Designing a minibinder against the toxin CcdB

The target is CcdB, a bacterial toxin from Pseudomonadota. The sequence used, which may be only part of the protein, is: MAKYDVYYAKADKTLLVDCQADILELLDTRVVVPLLPVADAPKPARHLNPLIELGGESYVMATQFLASISVRDLGDKIATLSDRNDDVNRALDTLITGF

The site combines the target's C-terminal helix and tail with neighboring loops and strands. The binder faces it with its second and third helices, and begins as this 85-residue sequence: SRLFREIKEGAEELAQELREALRNGEATEELVRRALAKLFWLKEKYAEFYWGGGAKYKEEVMELMELISEAWELYFEVVEEVRRN

Structure prediction before any mutation:
């Protein structure tokens, strides 16, 4: 379980990107952001909602809906966004700083 | 539900306030700070709604997502306006 890993949520199979620092990987919760298919996503806000391509489909990283959830609610890991770390971190920085 | 209405009303009120500030040229750093605090409150309440059993109410979920996202877009417009000055 590492930052940038993508999981299915167990309850509804929504994709969740793990945004939690690796030093905190033993906690019982994870900070996650939903990856929503473009058709199911609200209109992207500038800098906050990068587009992410996984398996030939496009998703909106819905950073404004970041949440802490129990590790028990995470399903299978299906990908990693470690090669998109700059876009993920920029979106998180925008959320945290509000700029 | 009561939580749904709180989130919806809070997002609508914030968006209205931000629109009026942009229209009237009243974008200030104080508004930016207050609006950001409200956006974080909305994020926490939305997470409580969604993960607390609300995820299955797809129409309500989409409505809240659209309202919160619109408030974020207006917030960034206010930030840009403050930076211009």
């Amino acid at each position: 379980m590492a930052k940038y890993d993508v999981y299915y949520a167990k309850a509804d199979k929504t994709l969740l990107v793990d945004c939690q620092a690796d030093i905190l990987e033993l906690l019982d919760t994870r900070v996650v952001v939903p990856l929503l298919p473009v058709a199911d996503a609200p209109k992207p806000a500038r800098h906050l909602n990068p587009l992410i391509e996984l398996g030939g489909e496009s998703y909106v990283m819905a950073t404004q809906f970041l949440a802490s959830i129990s590790v028990r609610d995470l399903g299978d890991k299906i990908a990693t966004l470690s090669d998109r770390n700059d876009d993920v971190n920029r979106a998180l920085d925008t959320l945290i700083t509000g700029f | 539900s009561r939580l749904f209405r709180e989130i919806k009303e809070g997002a609508e009120e914030l968006a209205q306030e931000l629109r009026e500030a942009l229209r009237n040229g009243e974008a200030t750093e104080e508004l930016v700070r207050r609006a950001l605090a409200k956006l974080f409150w909305l994020k926490e309440k939305y997470a409580e709604f969604y993960w607390g059993g609300g995820a299955k109410y797809k129409e309500e979920v989409m409505e809240l997502m659209e309202l919160i996202s619109e408030a974020w877009e207006l917030y960034f417009e206010v930030v840009e306006e403050v930076r211009r000055n």

All structures and binding outcomes here come from computation, and none has been measured. Each variant is built on and compared with the working design, the best so far, and its substitutions are carried forward only if it improves on that design.

1. Binder Trp51, in helix 2, rests against target Leu16 and Ile69. Does Trp51→Phe weaken the predicted interaction? Yes, it does, and Trp51 stays. The variant has no reliable modelled placement, so its contacts are unknown. The smaller ring probably covers these hydrophobic strand residues less well.

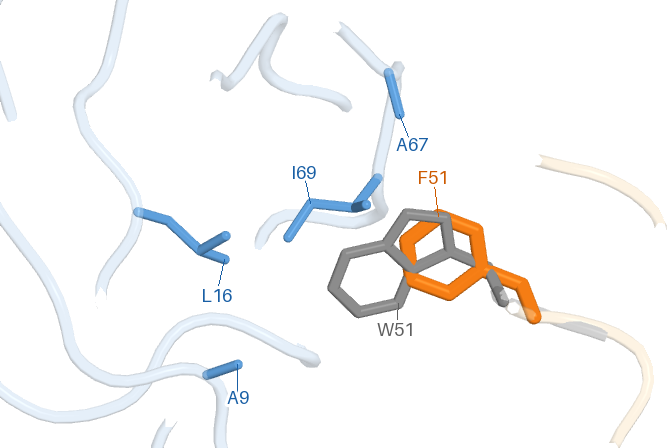
Trp51→Phe near target Leu16 and Ile69, with the old side chain gray, the new one orange and target residues blue. Each close-up shows one of several predicted models, with close polar atoms joined by dashes; a bond that most other predictions lack is treated as absent in the text.

2. Binder Ile68, in helix 3, touches target Phe65. What is the binding verdict on Ile68→Gln? Unfavorable: predicted binding is much weaker, and Ile68 is kept. No dependable complex emerges, but a polar amide is plausibly a poor replacement for hydrocarbon on this side of the aromatic ring.

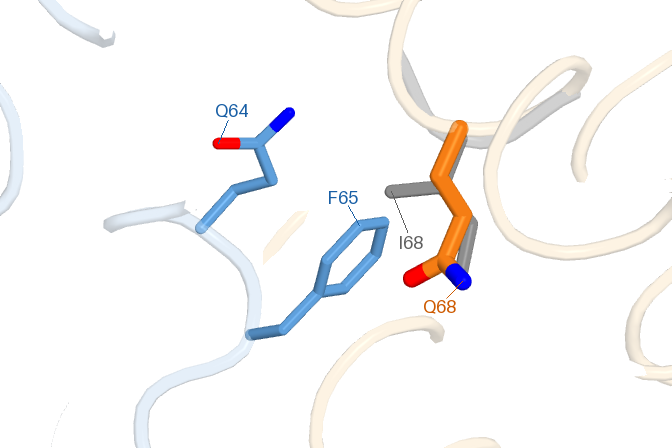
Ile68→Gln beside target Gln64 and Phe65.

3. Binder Met65, in helix 3, lies among target Leu36, Pro42 and Phe65. How would you describe the impact of Met65→Ile on binding? Strongly negative, by prediction, so the substitution is dropped. The binder cannot be placed with confidence. Isoleucine is also hydrophobic, but it branches near the backbone and may not fit where a flexible chain does.

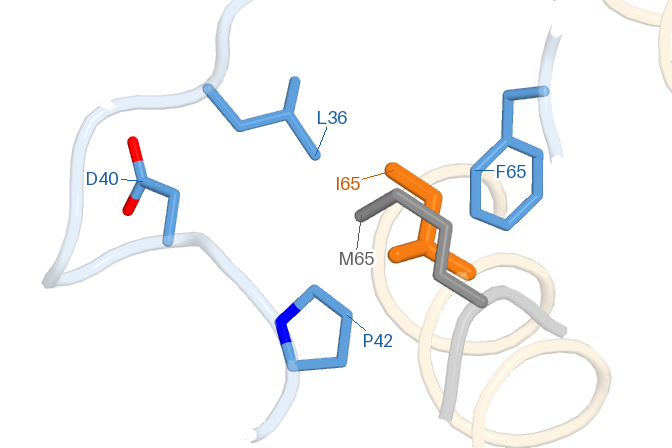
Met65→Ile among target Leu36, Pro42 and Phe65.

4. Met65→Trp puts a large ring at the same binder position, beside target Leu36, Pro42 and Phe65. Does predicted binding go up, go down or stay flat? Far down, and the working design is unchanged. The bound arrangement is again uncertain, though the rigid indole is probably too bulky for this space.

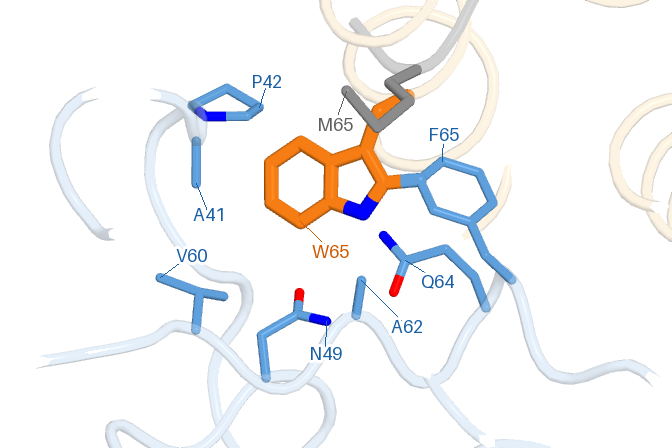
Met65→Trp with target residues including Pro42, Gln64 and Phe65.

5. Binder Leu36, in helix 2, sits against target Gly98. Does Leu36→His weaken the interaction? No, the predicted interaction tightens greatly, and His36 enters the working design. The histidine hydrogen-bonds to the backbone of target Leu95 and Ile96. Carbonyls at the end of a helix often lack partners, and histidine can supply one where leucine cannot, which likely explains the gain.

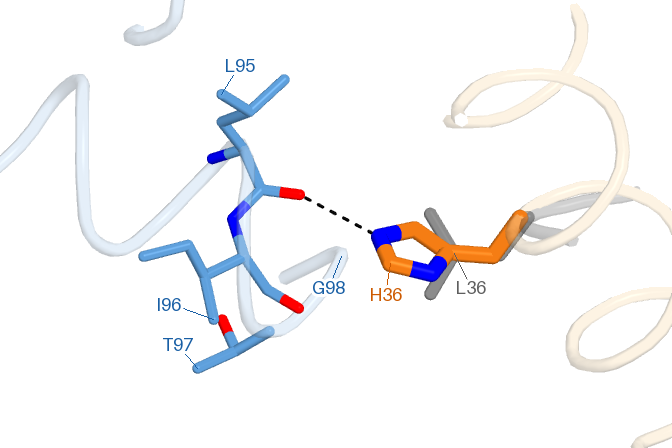
Leu36→His beside target Leu95, Ile96, Thr97 and Gly98.

6. Binder Met65 still contacts target Leu36, Pro42 and Phe65. What is the verdict on Met65→Gln? Favorable: computed binding is stronger, and Gln65 is carried forward. Of those partners it keeps only Phe65, and binder Met62 loses touch with target Asp40, so the contacts do not explain the improvement. Given the isoleucine and tryptophan results, this position may suit a slender, flexible chain, preferably with a polar tip.

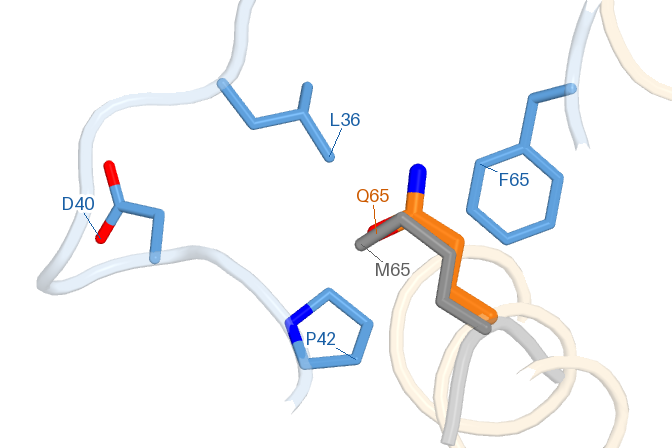
Met65→Gln among target Leu36, Asp40, Pro42 and Phe65.

7. In binder helix 3, Tyr75 leans on target Gly98 and hydrogen-bonds to its backbone, while Glu80 forms a salt bridge with target Arg46. How would you describe the joint impact of Tyr75→His and Glu80→Asp? Positive, by prediction, and both join the working design. His75 retains the hydrogen bond without the packing, and Asp80 retains the salt bridge. Binder His36 also gains contact with target Thr97 and a hydrogen bond to the Gly98 backbone. The shorter side chains may let the target's tail settle closer, but neither can be credited alone.

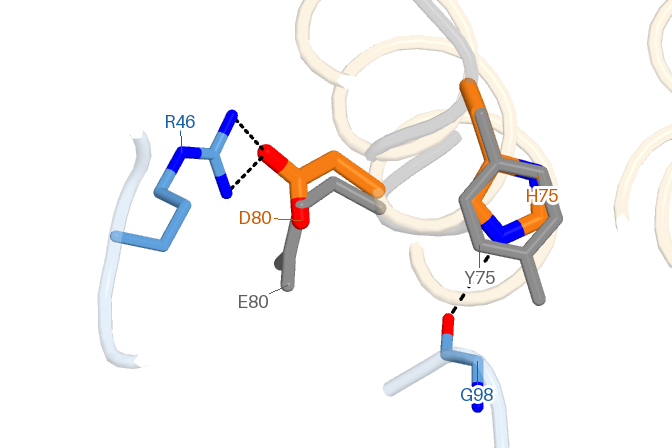
Tyr75→His and Glu80→Asp with target Gly98 and Arg46.

8. Along helix 3, binder Glu66 touches target Pro42, and binder Phe76 nestles among target Ala45, Arg46, Leu48 and Thr94. With Glu66→Tyr and Phe76→Thr, is predicted binding up, down or flat? Down, so neither is kept. Tyr66 only grazes Pro42, and Thr76 just brushes Ala45 and Arg46. Removing the phenyl ring probably leaves a hollow unfilled, although the tyrosine may share the blame.

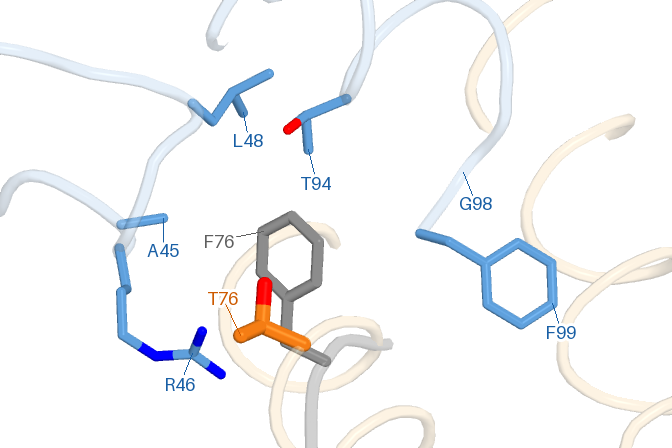
Phe76→Thr with target residues including Ala45, Arg46, Leu48 and Thr94.

9. Binder Tyr50, in helix 2, hydrogen-bonds to target Asp12 and Thr14. Does Tyr50→Val weaken the interaction? Yes, the modelled interaction weakens, and Tyr50 remains. Valine makes no lasting contact with the target, presumably because it has neither the reach nor the hydroxyl to engage this polar pair.

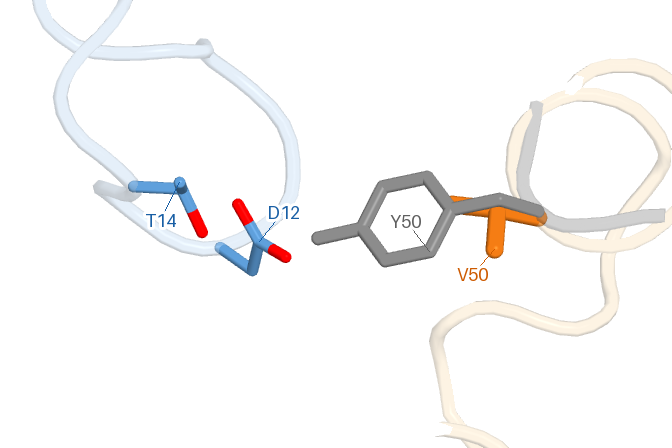
Tyr50→Val near target Asp12 and Thr14.

10. Binder Gln65 lies against target Phe65. What is the verdict on the reversal Gln65→Met? Unfavorable: weaker binding is predicted, and Gln65 stays. Methionine again reaches target Leu36, Pro42 and Phe65, and binder Met62 regains target Asp40. However, binder Glu66 loses target Pro42, and binder Ile68 loses target Gln64. Glutamine may let its neighbors sit better, so a residue's own contacts can be a poor guide to its worth.

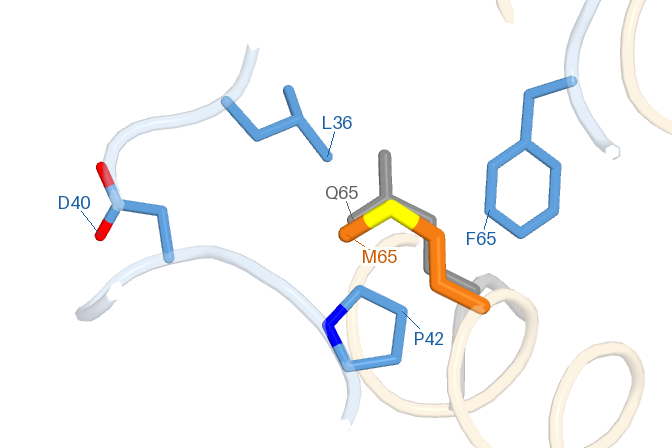
Gln65→Met among target Leu36, Asp40, Pro42 and Phe65.

11. Binder Asp80 pairs with target Arg46. How would you describe the impact of Asp80→Ser? Negative, according to the prediction, and Asp80 is retained. Serine finds no stable partner on the target. The likely cost is the salt bridge, which a short, neutral side chain cannot form.

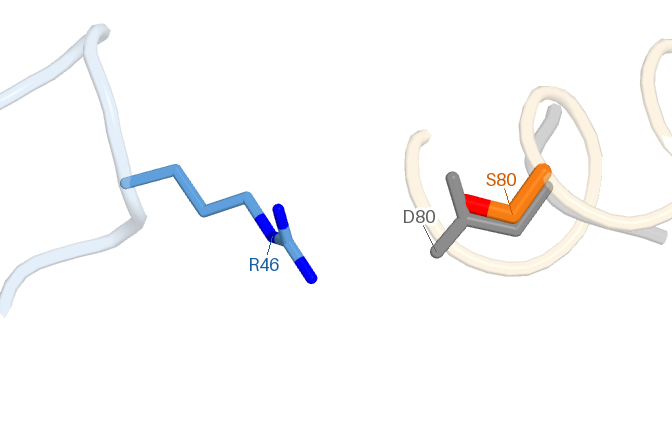
Asp80→Ser beside target Arg46.

12. Binder Tyr46, in helix 2, and binder Gln65 both touch target Phe65. Do Tyr46→Arg and Gln65→Met send predicted binding up, send it down or leave it flat? Sharply down, and both are discarded. Both new residues still meet target Phe65, and Met65 adds target Leu36, while binder Glu66 loses target Pro42. Methionine alone is less harmful in variant 10, which suggests that arginine adds a penalty, perhaps by replacing an aromatic contact with a flexible, charged chain.

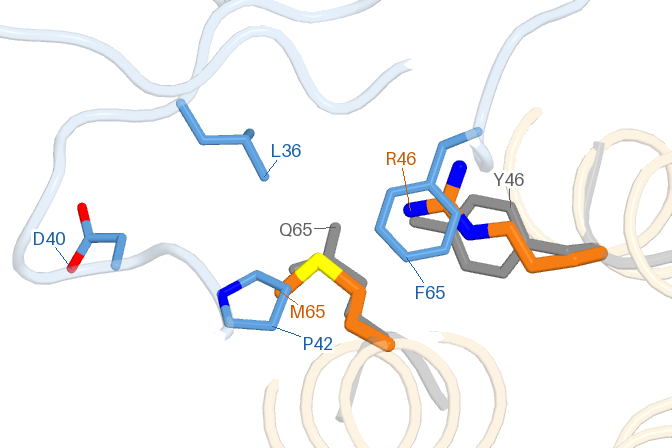
Tyr46→Arg and Gln65→Met with target Leu36, Pro42 and Phe65.

13. Binder Val32, in helix 2, and Val79, in helix 3, both contact the target's last residue, Phe99. Do Val32→Ser and Val79→Tyr weaken the interaction? Yes, it is predicted to weaken, so both valines stay. Ser32 has no steady partner, while Tyr79 still touches Phe99. Binder Lys43 gains target Leu66 and binder His75 gains Phe99, but binder His36 loses its contact with target Thr97 and its backbone hydrogen bonds to Ile96 and Gly98. Either substitution could be shifting the tail away from His36.

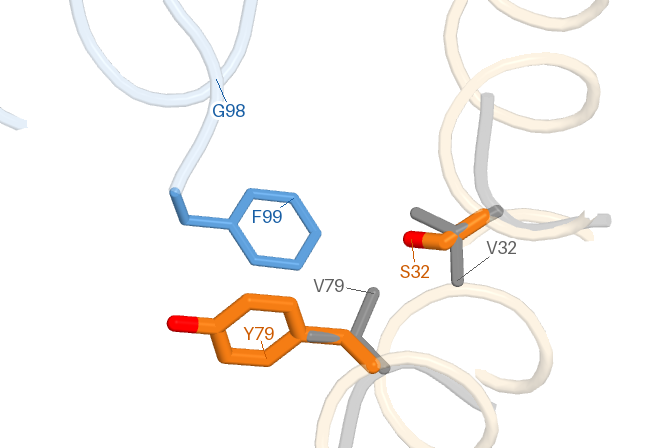
Val32→Ser and Val79→Tyr around target Gly98 and Phe99.

14. Asp80→Gln replaces the binder's partner for target Arg46 with a longer, neutral amide. What is the binding verdict? Very unfavorable: predicted binding is far weaker, and Asp80 stays. Gln80 holds no consistent contact. Binder Trp72 and His75 pick up target Phe99, but binder His36 loses its hydrogen bonds to target Ile96 and Gly98, and His75 loses its bond to Gly98. This disruption, on top of the missing salt bridge, may be why glutamine fares worse than serine.

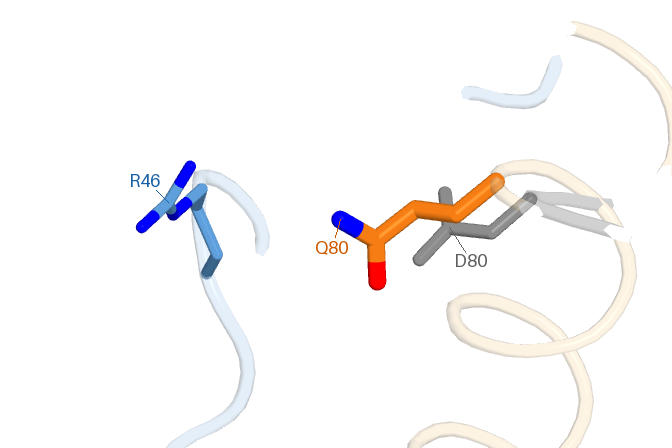
Asp80→Gln beside target Arg46.

15. Binder Trp51 now covers target Ala9, Leu16 and Ile69, and binder Gln65 touches target Phe65. How would you describe the impact of Trp51→Ile with Gln65→Asn? Strongly negative, as computed, and neither is adopted. Asn65 still reaches Phe65, but Ile51 only skims target Ala67, Ser68 and Ile69, and binder Ala47 loses target Ala67. Loss of the broad indole is a likely cause, in keeping with variant 1, though asparagine may contribute.

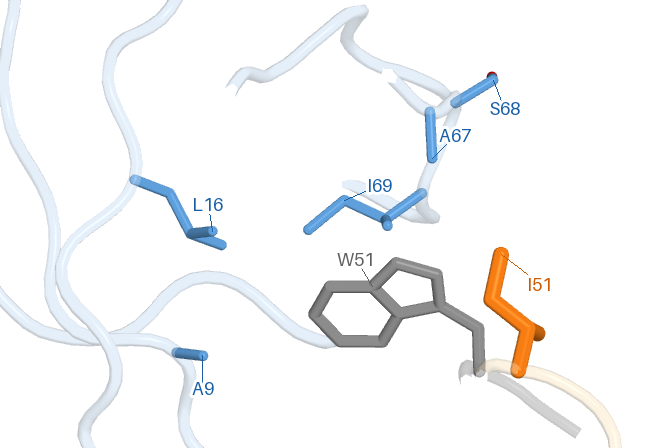
Trp51→Ile near target Ala9, Leu16, Ala67, Ser68 and Ile69.

16. Binder Tyr46 rests on target Phe65, and binder Trp72, in helix 3, sits among target Leu48, Gln64 and Leu95. Up, down or flat: where do Tyr46→Leu and Trp72→Met take predicted binding? Far down, and the working design stands. There is no trustworthy placement from which to read contacts. Giving up both aromatic side chains probably removes important packing surface, but their effects cannot be separated.

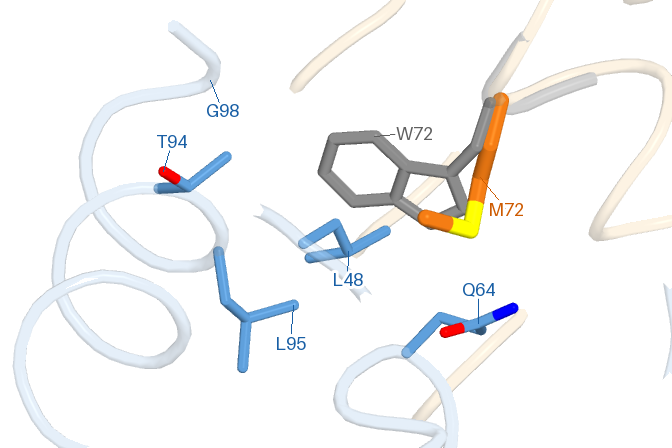
Trp72→Met, with the variant laid onto the earlier design's pose, near target Leu48, Gln64 and Leu95.

The best design overall carries Leu36→His, Met65→Gln, Tyr75→His and Glu80→Asp. Its interface is confidently modelled, and it is predicted to bind far better than the starting design. Its sequence is: SRLFREIKEGAEELAQELREALRNGEATEELVRRAHAKLFWLKEKYAEFYWGGGAKYKEEVMELQELISEAWELHFEVVDEVRRN

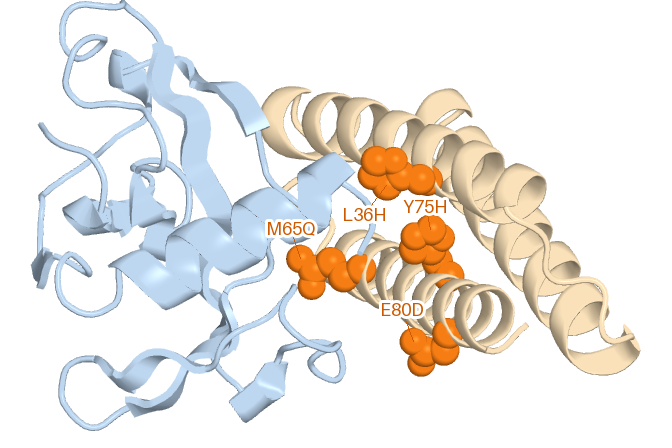
The whole final complex, with the target pale blue, the binder pale orange and side chains that differ from the start as orange spheres.

Against CcdB, the predictions favor hydrogen-bond partners for the backbone at the end of the target's last helix and in its tail. Binder His36 gives the clearest gain, and His75 bonds to the same stretch. They also favor an acid at binder position 80, facing target Arg46, and a long, hydroxyl-bearing Tyr50, facing target Asp12 and Thr14.

Around these polar contacts, the predictions favor broad hydrophobic coverage, with binder Trp51 on the target's strands and Ile68 on target Phe65. Binder Tyr46, Trp72, Phe76, Val32 and Val79 also appear worth keeping, although that evidence comes from paired substitutions. At binder position 65, glutamine does best of the residues tried, and isoleucine and tryptophan do poorly. The other changes the predictions discourage are shrinking the aromatic anchors, making position 68 polar, neutralizing position 80 and disturbing the hydrogen bonds of His36.